Side-chain edits in a nanobody against a RadC-like JAB domain protein

The target is a RadC-like JAB domain-containing protein from Actinomycetota.

Target sequence: MLETITPPIDVPRANLDPITTLSEKLAVFSLALMRPLRHETIVLCCDSSQRGVGIFAFDTKLKLTKIIDRIIGSAIKIESVATISLCTSRAGDSQLATDQSQFTTAKNRCQNAGITLTDWLLVAHGDVQILN

Starting nanobody, numbered sequentially like the target: EVQLVESGGGLVQPGGSLRLSCAASGRTFSIYSTGWFRQAPGKGRELVASIYSSDGSTYYPDSVEGRFTISRDNAKRMVYLQMNSLRAEDTAVYYCAALTRTSGGMLNLYWGQGTQVTVSS

Predicted complex (target, then binder):
Amino acid sequence: MLETITPPIDVPRANLDPITTLSEKLAVFSLALMRPLRHETIVLCCDSSQRGVGIFAFDTKLKLTKIIDRIIGSAIKIESVATISLCTSRAGDSQLATDQSQFTTAKNRCQNAGITLTDWLLVAHGDVQILN
Amino acid sequence: EVQLVESGGGLVQPGGSLRLSCAASGRTFSIYSTGWFRQAPGKGRELVASIYSSDGSTYYPDSVEGRFTISRDNAKRMVYLQMNSLRAEDTAVYYCAALTRTSGGMLNLYWGQGTQVTVSS
């Protein structure tokens, strides 16, 4: 009989190497993104040694600040999260007029929680744009 | 907890072929996606193939498109990477990786220990 108990947040078996480069982050995000590409935001949480400790996937219809508020609540429970990287895929243009102001707000909220939001990768049709 | 074990690596001449296997064992949650990564010395890990569990769709970067094929056998809990027309630049440790979905919607990432592929004359 399978248990219906919600398991605790489980830190994945260690990513033995840090996730530090754009190429490494894109590799992880590429595994997490649904194919064909659609509107998603993937959140990568890393510890102070840059090892991945949590990954979350969201419907991008939520504003980035709503996504960040949910992640901060979860990251505090993990206690090892030092940084967050974001990846949003979109079917159309990779960047919207409001993206920079949303990113700035999200960075400030993370900073107030003791977490560094390092970057937001915007992916469409093989192109990557980065806010940092 | 999920464990992934790769097999099928080895030494092969340029133009040759290898088939890698990834066996998943342990407690099973819903599989979200499975992929193959490679890491050459001094470089980061690069995704070379992925397969999405809900519809079986696949992804390949340009560097391996047309040469590598990912496939799965859900009954055996196996994922395969067929590598054809191998080149010296394909030399790397190849890792199987899987994302599983928890009841809360969070994804857990699991890695295998890797299998060495060496393409050399």

Every structure and every effect on binding described here is a computed prediction, not a measurement.

The first step changes the binder's serine 33 to histidine in CDR1, where the serine hydrogen-bonds to the backbone of target Leu31. In this binder, the edit sharply reduces predicted binding. The variant cannot be placed reliably on the target, and Ser33 stays. A serine must lie close to a backbone to bond with it, so an imidazole ring probably has too little room.

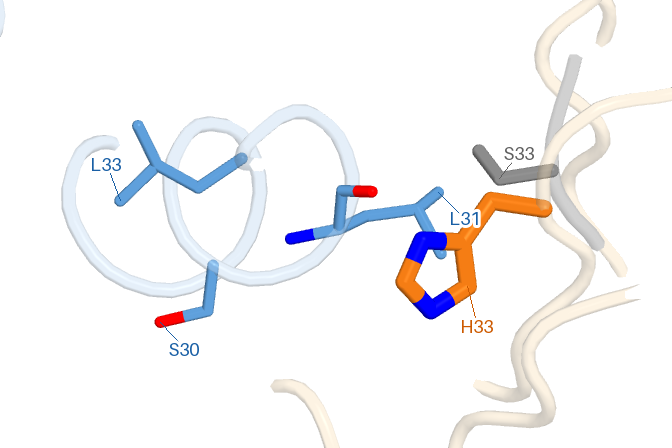
Serine 33 to histidine beside target Ser30, Leu31 and Leu33, with the old side chain gray, the new one orange and target residues blue. Here and below, any dashes link polar atoms that lie close in one sampled model; only those that persist from model to model count as bonds in the text.

The next step changes asparagine 108 to serine in CDR3. The asparagine only grazes target Asp10 and Pro12. The edit appears inconsequential for predicted binding and is not kept. Serine makes no lasting contact, and the pose shifts: binder Tyr110 comes to rest on target Ala14, while binder Tyr32 loses its hydrogen bond to target Glu40. The gain and loss may offset each other.

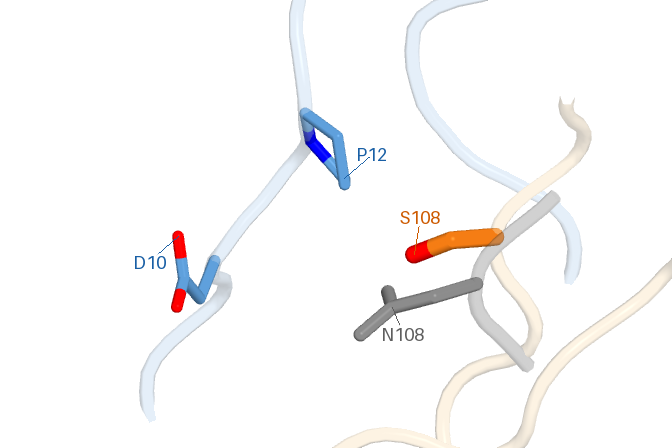
Asparagine 108 to serine, with target Asp10 and Pro12.

Also in CDR3, threonine 102 is changed to tryptophan. The threonine has no consistent contact with the target. The variant is predicted to perform on par with the working design, which remains the starting sequence. Even the large indole finds no stable partner, suggesting that this side chain lies clear of the interface.

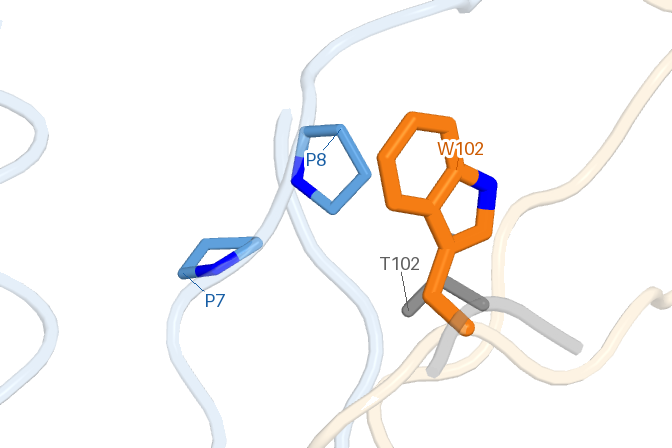
Threonine 102 to tryptophan, with target Pro7 and Pro8.

Leucine 107 to phenylalanine alters a CDR3 residue that lies against Ile55, in a target strand, and shares a main-chain hydrogen bond with it. This edit greatly weakens modelled binding, and the leucine is retained. No dependable binding arrangement emerges. Both side chains are hydrophobic, so shape is the likely difficulty: a rigid, flat ring may not fit where branched leucine does while the two backbones stay paired.

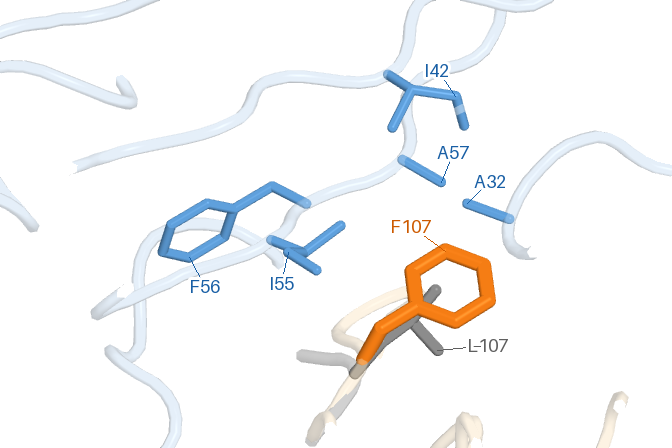
Leucine 107 to phenylalanine, with target Ala32, Ile42, Ile55, Phe56 and Ala57.

In CDR2, serine 57 is changed to aspartate. The serine hydrogen-bonds to the backbone of Arg35 in a target loop. The edit appears detrimental to predicted binding and is discarded. The variant's position on the target is uncertain. An acid near an arginine might seem attractive, but the original partner is the main chain. If the serine donates its hydrogen to a carbonyl there, a carboxylate could not replace it.

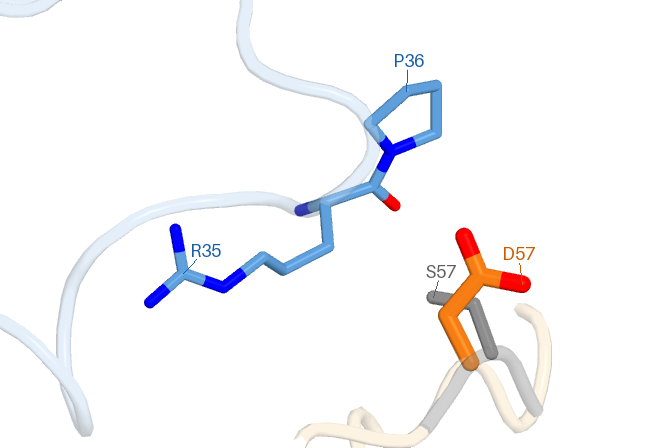
Serine 57 to aspartate, with target Arg35 and Pro36.

Asparagine 108 to leucine returns to the CDR3 residue that brushes target Asp10 and Pro12. Against the target, this variant is predicted to perform far worse than the working design, so Asn108 remains. It yields no trustworthy pose. Such light contacts do not explain the loss, but since serine is tolerated, the position may need a small polar residue, for solvation or for the shape of the loop.

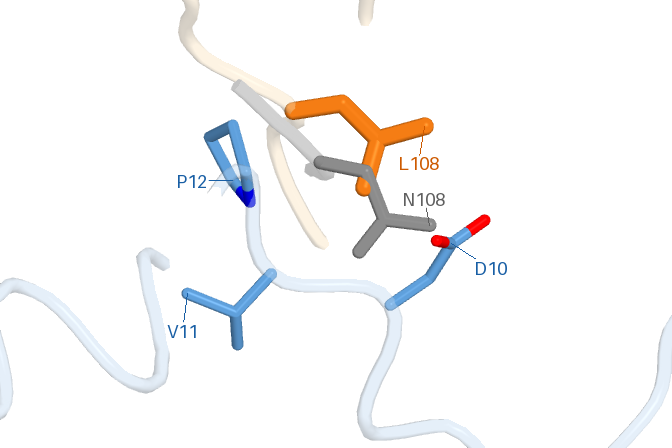
Asparagine 108 to leucine, with target Asp10, Val11 and Pro12.

The neighboring leucine 109 is changed to aspartate. This leucine makes nonpolar contact with target Pro12 and Ile55. In this binder, the edit severely reduces computed binding and is dropped. The variant does not settle convincingly on the target. Aspartate probably both removes useful hydrophobic contact and puts a charge where it is costly to strip away water.

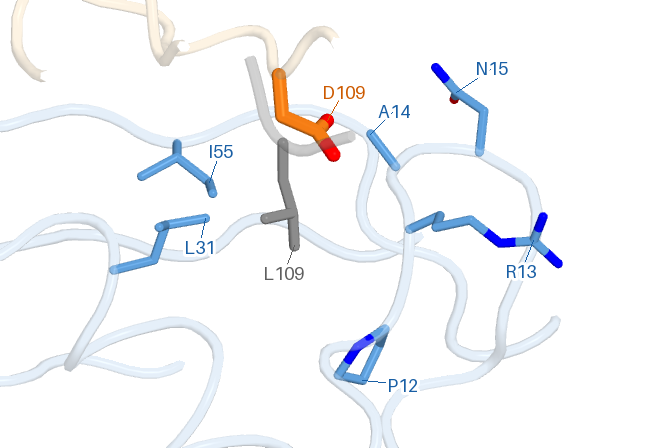
Leucine 109 to aspartate, with target residues including Pro12, Leu31 and Ile55.

Back in CDR1, threonine 34 is changed to serine. The threonine lies at the margin of Leu31, on a target helix. The edit appears to make no real difference to predicted binding, and the working design keeps Thr34. Serine has the same faint contact, so the methyl group that distinguishes the two residues seems to contribute little.

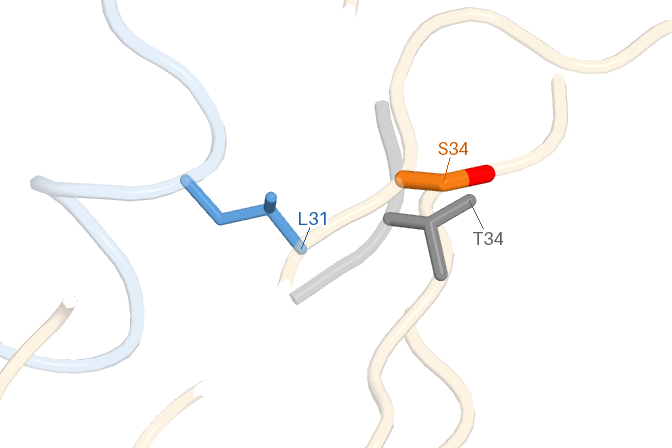
Threonine 34 to serine, with target Leu31.

Leucine 107 to histidine again replaces the residue that meets target Ile55 through both side chain and backbone. The variant is predicted to perform worse than the working design and is set aside. Its placement is unreliable, as with phenylalanine, although the predicted loss is smaller. With both a polar and a nonpolar ring disfavored, the site seems to prefer leucine's aliphatic shape.

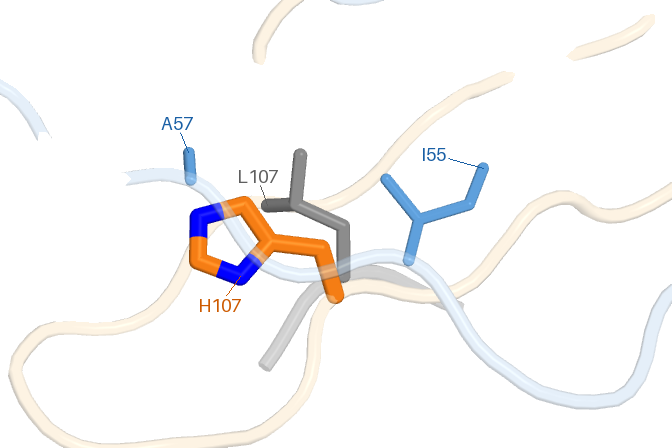
Leucine 107 to histidine, with target Ile55 and Ala57.

The next step changes aspartate 55 to asparagine in CDR2, where the aspartate makes only glancing contact with target Arg35. The edit leaves predicted binding essentially unaltered and is not carried forward. Asparagine skims target Met34, Arg35, Pro36 and Arg38, and binder Ser57 now leans on Arg35. Despite the nearby arginines, the negative charge seems dispensable.

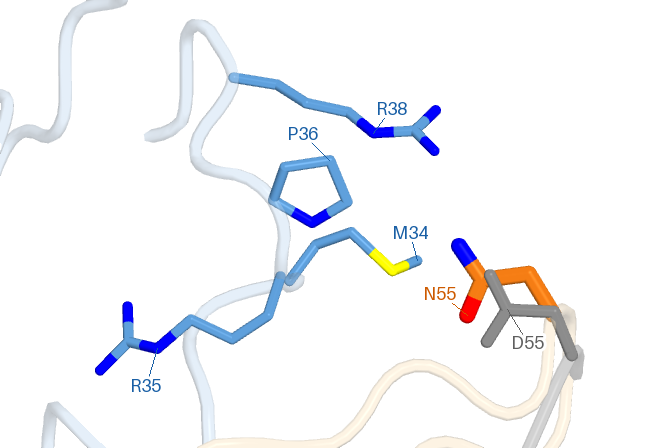
Aspartate 55 to asparagine, with target Met34, Arg35, Pro36 and Arg38.

Phenylalanine 29 to serine changes a CDR1 residue that has no persistent contact with the target. The edit appears strongly beneficial to predicted binding, and the variant becomes the working design. Serine makes no steady contact either, but the pose shifts. Binder Tyr32 gives up its contact and backbone hydrogen bond with target Ala32, along with its bond to Glu40, and instead bonds to the backbone of Arg35. Binder Tyr52 gains a hydrogen bond to target Ser30, and framework Arg45 rests against target Asp17.

The effect is therefore likely to be indirect. A phenylalanine at this point in CDR1 often tucks into the body of an antibody domain and anchors the loop. Removing it may let the loop, and with it the binder, sit more favorably.

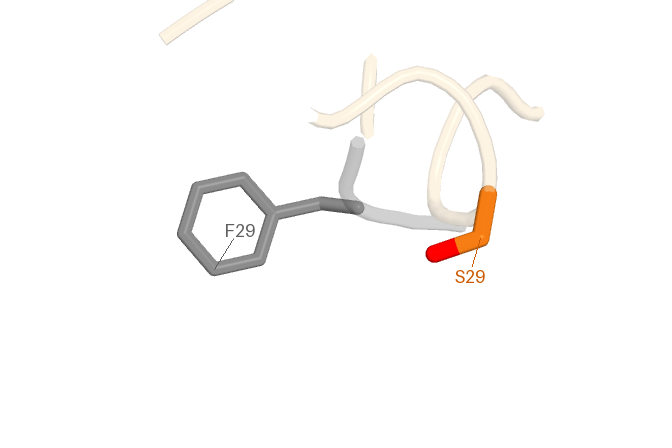
Phenylalanine 29 to serine, with the old binder laid onto the new pose and no target residue near enough to draw.

On this Ser29 background, tyrosine 32 is changed to asparagine. The tyrosine now lies against target Met34 and hydrogen-bonds to the backbone of Arg35. The variant is predicted to perform better than the working design and takes its place, carrying both Ser29 and Asn32. Asparagine hydrogen-bonds to the backbones of target Leu31 and Leu33, where the helix gives way to a loop. Main-chain groups at a helix end often lack partners, and a short amide probably serves them well enough to outweigh the lost aromatic contact.

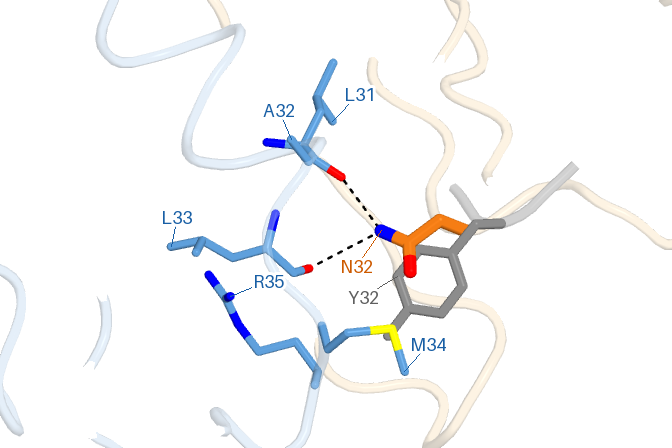
Tyrosine 32 to asparagine, with target Leu31, Ala32, Leu33, Met34 and Arg35.

Threonine 102 to glycine removes a CDR3 side chain that still has no regular partner on the target. In this binder, the edit does not appreciably alter predicted binding, so Thr102 stays. The pose shifts, but glycine gains no lasting contact. Together with the earlier tryptophan, this suggests that side-chain size matters little here.

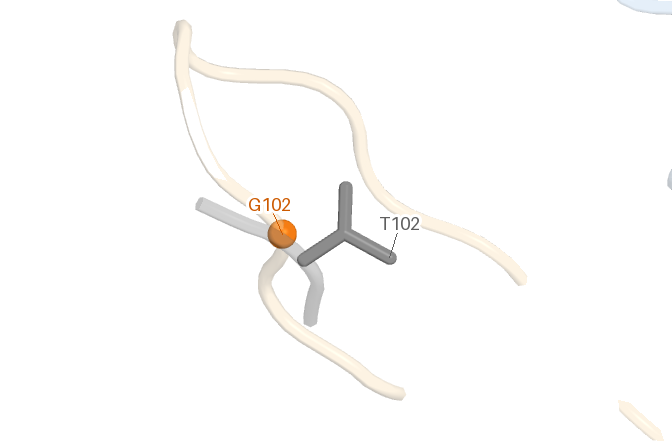
Threonine 102 to glycine, with no target residue near enough to draw.

At the end of CDR1, glycine 35 is changed to serine. The glycine is only just in contact with target Leu31. The edit appears highly detrimental to modelled binding and is rejected. Serine touches Leu31 just as lightly, but the pose moves. The contacts alone do not account for the loss. Possibly the absence of a side chain leaves room for Leu31, or for the binder's own surrounding residues.

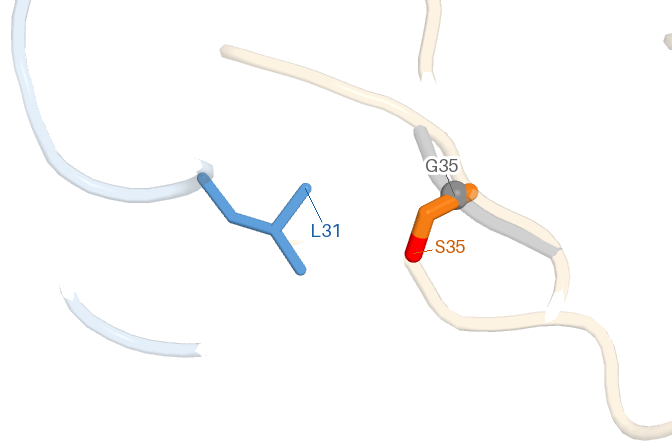
Glycine 35 to serine, with target Leu31.

Leucine 109 to tyrosine revisits a CDR3 residue that, in the current pose, only brushes target Val28 and Leu31. Against the target, the variant is predicted to fare much worse than the working design, and Leu109 is kept. Tyrosine presses against target Ala14, Val28 and Ile55, but the binder adopts a different pose. The ring may be accommodated only at the expense of the fit elsewhere. Taken with the aspartate result, this points to a need for a nonpolar side chain of moderate size.

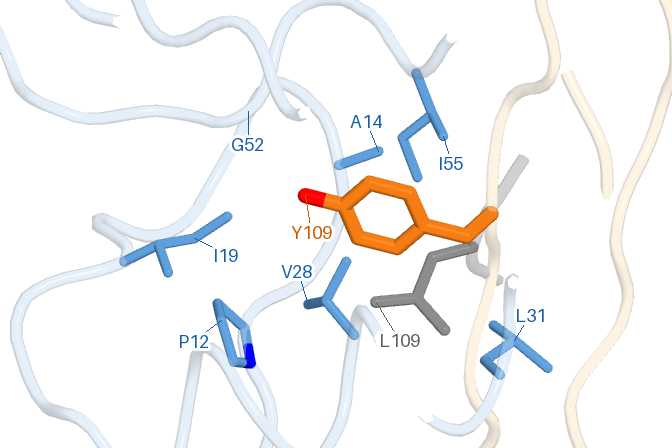
Leucine 109 to tyrosine, with target residues including Ala14, Val28, Leu31 and Ile55.

Near the start of CDR3, leucine 99 is changed to phenylalanine. The leucine sits against Leu31 and Ala32 of the target helix. The edit reduces predicted binding and is not adopted. Phenylalanine keeps those contacts and also reaches target Val28 and Ile55, while the pose shifts. The added bulk probably nudges the binder out of a better fit, so touching more of the target brings no benefit.

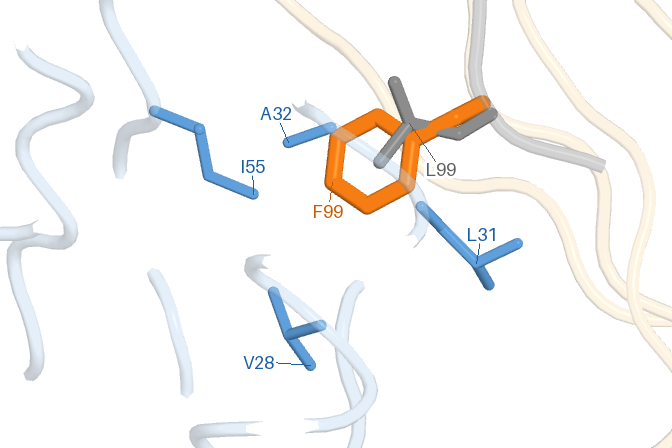
Leucine 99 to phenylalanine, with target Val28, Leu31, Ala32 and Ile55.

Arginine 101 to leucine replaces a CDR3 residue that hydrogen-bonds to the backbone of target Ala32, lies along Met34 and forms a salt bridge with Glu40. The edit appears very harmful to predicted binding, and Arg101 remains. No credible pose is found for the variant. Leucine might supply some nonpolar contact, but its side chain can neither donate a hydrogen bond nor pair with the glutamate. These polar interactions probably matter, although this edit cannot separate their contributions.

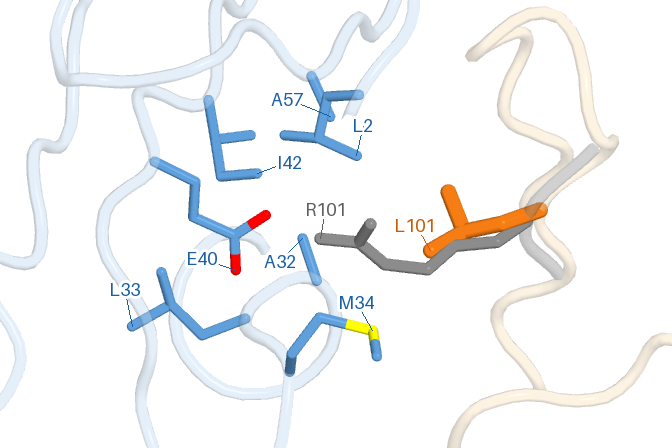
Arginine 101 to leucine, with the variant laid onto the earlier design's pose and target residues including Ala32, Met34 and Glu40.

The best design overall carries phenylalanine 29 to serine and tyrosine 32 to asparagine. It is predicted to bind far better than the starting nanobody, and its interface is modelled with confidence.

Final sequence: EVQLVESGGGLVQPGGSLRLSCAASGRTSSINSTGWFRQAPGKGRELVASIYSSDGSTYYPDSVEGRFTISRDNAKRMVYLQMNSLRAEDTAVYYCAALTRTSGGMLNLYWGQGTQVTVSS

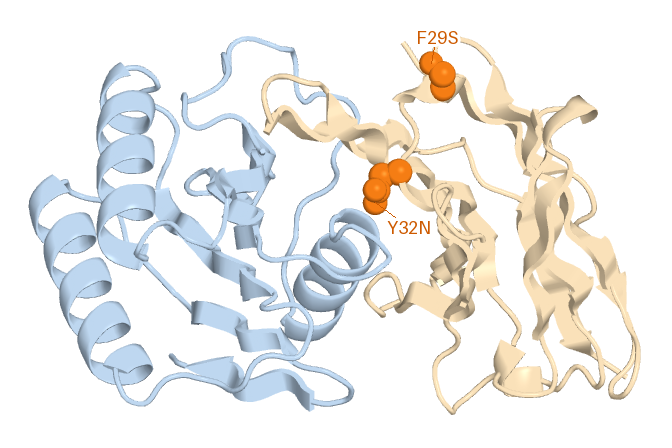
The whole final complex, with the target pale blue, the binder pale orange and the side chains that differ from the start as orange spheres.

The predictions favor a binder that covers the target's nonpolar helix and strand with closely fitted side chains. Binder Leu99 meets target Leu31 and Ala32, while framework Phe37 and Leu47 lie against the same helix at Ala27. Binder Leu107 fits among target Ala32, Ile42, Ile55, Phe56 and Ala57, and binder Met106 rests on Phe56. The backbones of binder Gly105 and Leu107 pair with target Ala57 and Ile55, respectively. Leucine is preferred to every replacement tried at binder positions 99, 107 and 109, so rings are best avoided there, as is an acid at 109.

Around the end of the helix, the predictions favor hydrogen-bond donors that reach the target's backbone: short Asn32 and Ser33, and long Arg101, which also pairs with target Glu40. In CDR2, Tyr52 engages target Ser30 and Arg35, and Ser54 bonds to the backbone of Arg35. Residues with little or no contact matter too, with serine favored over phenylalanine at binder position 29, glycine at 35 and a small polar residue at 108. Histidine at 33 and aspartate at 57 are disfavored, whereas positions 34, 55 and 102 tolerate the edits tried without a predicted gain.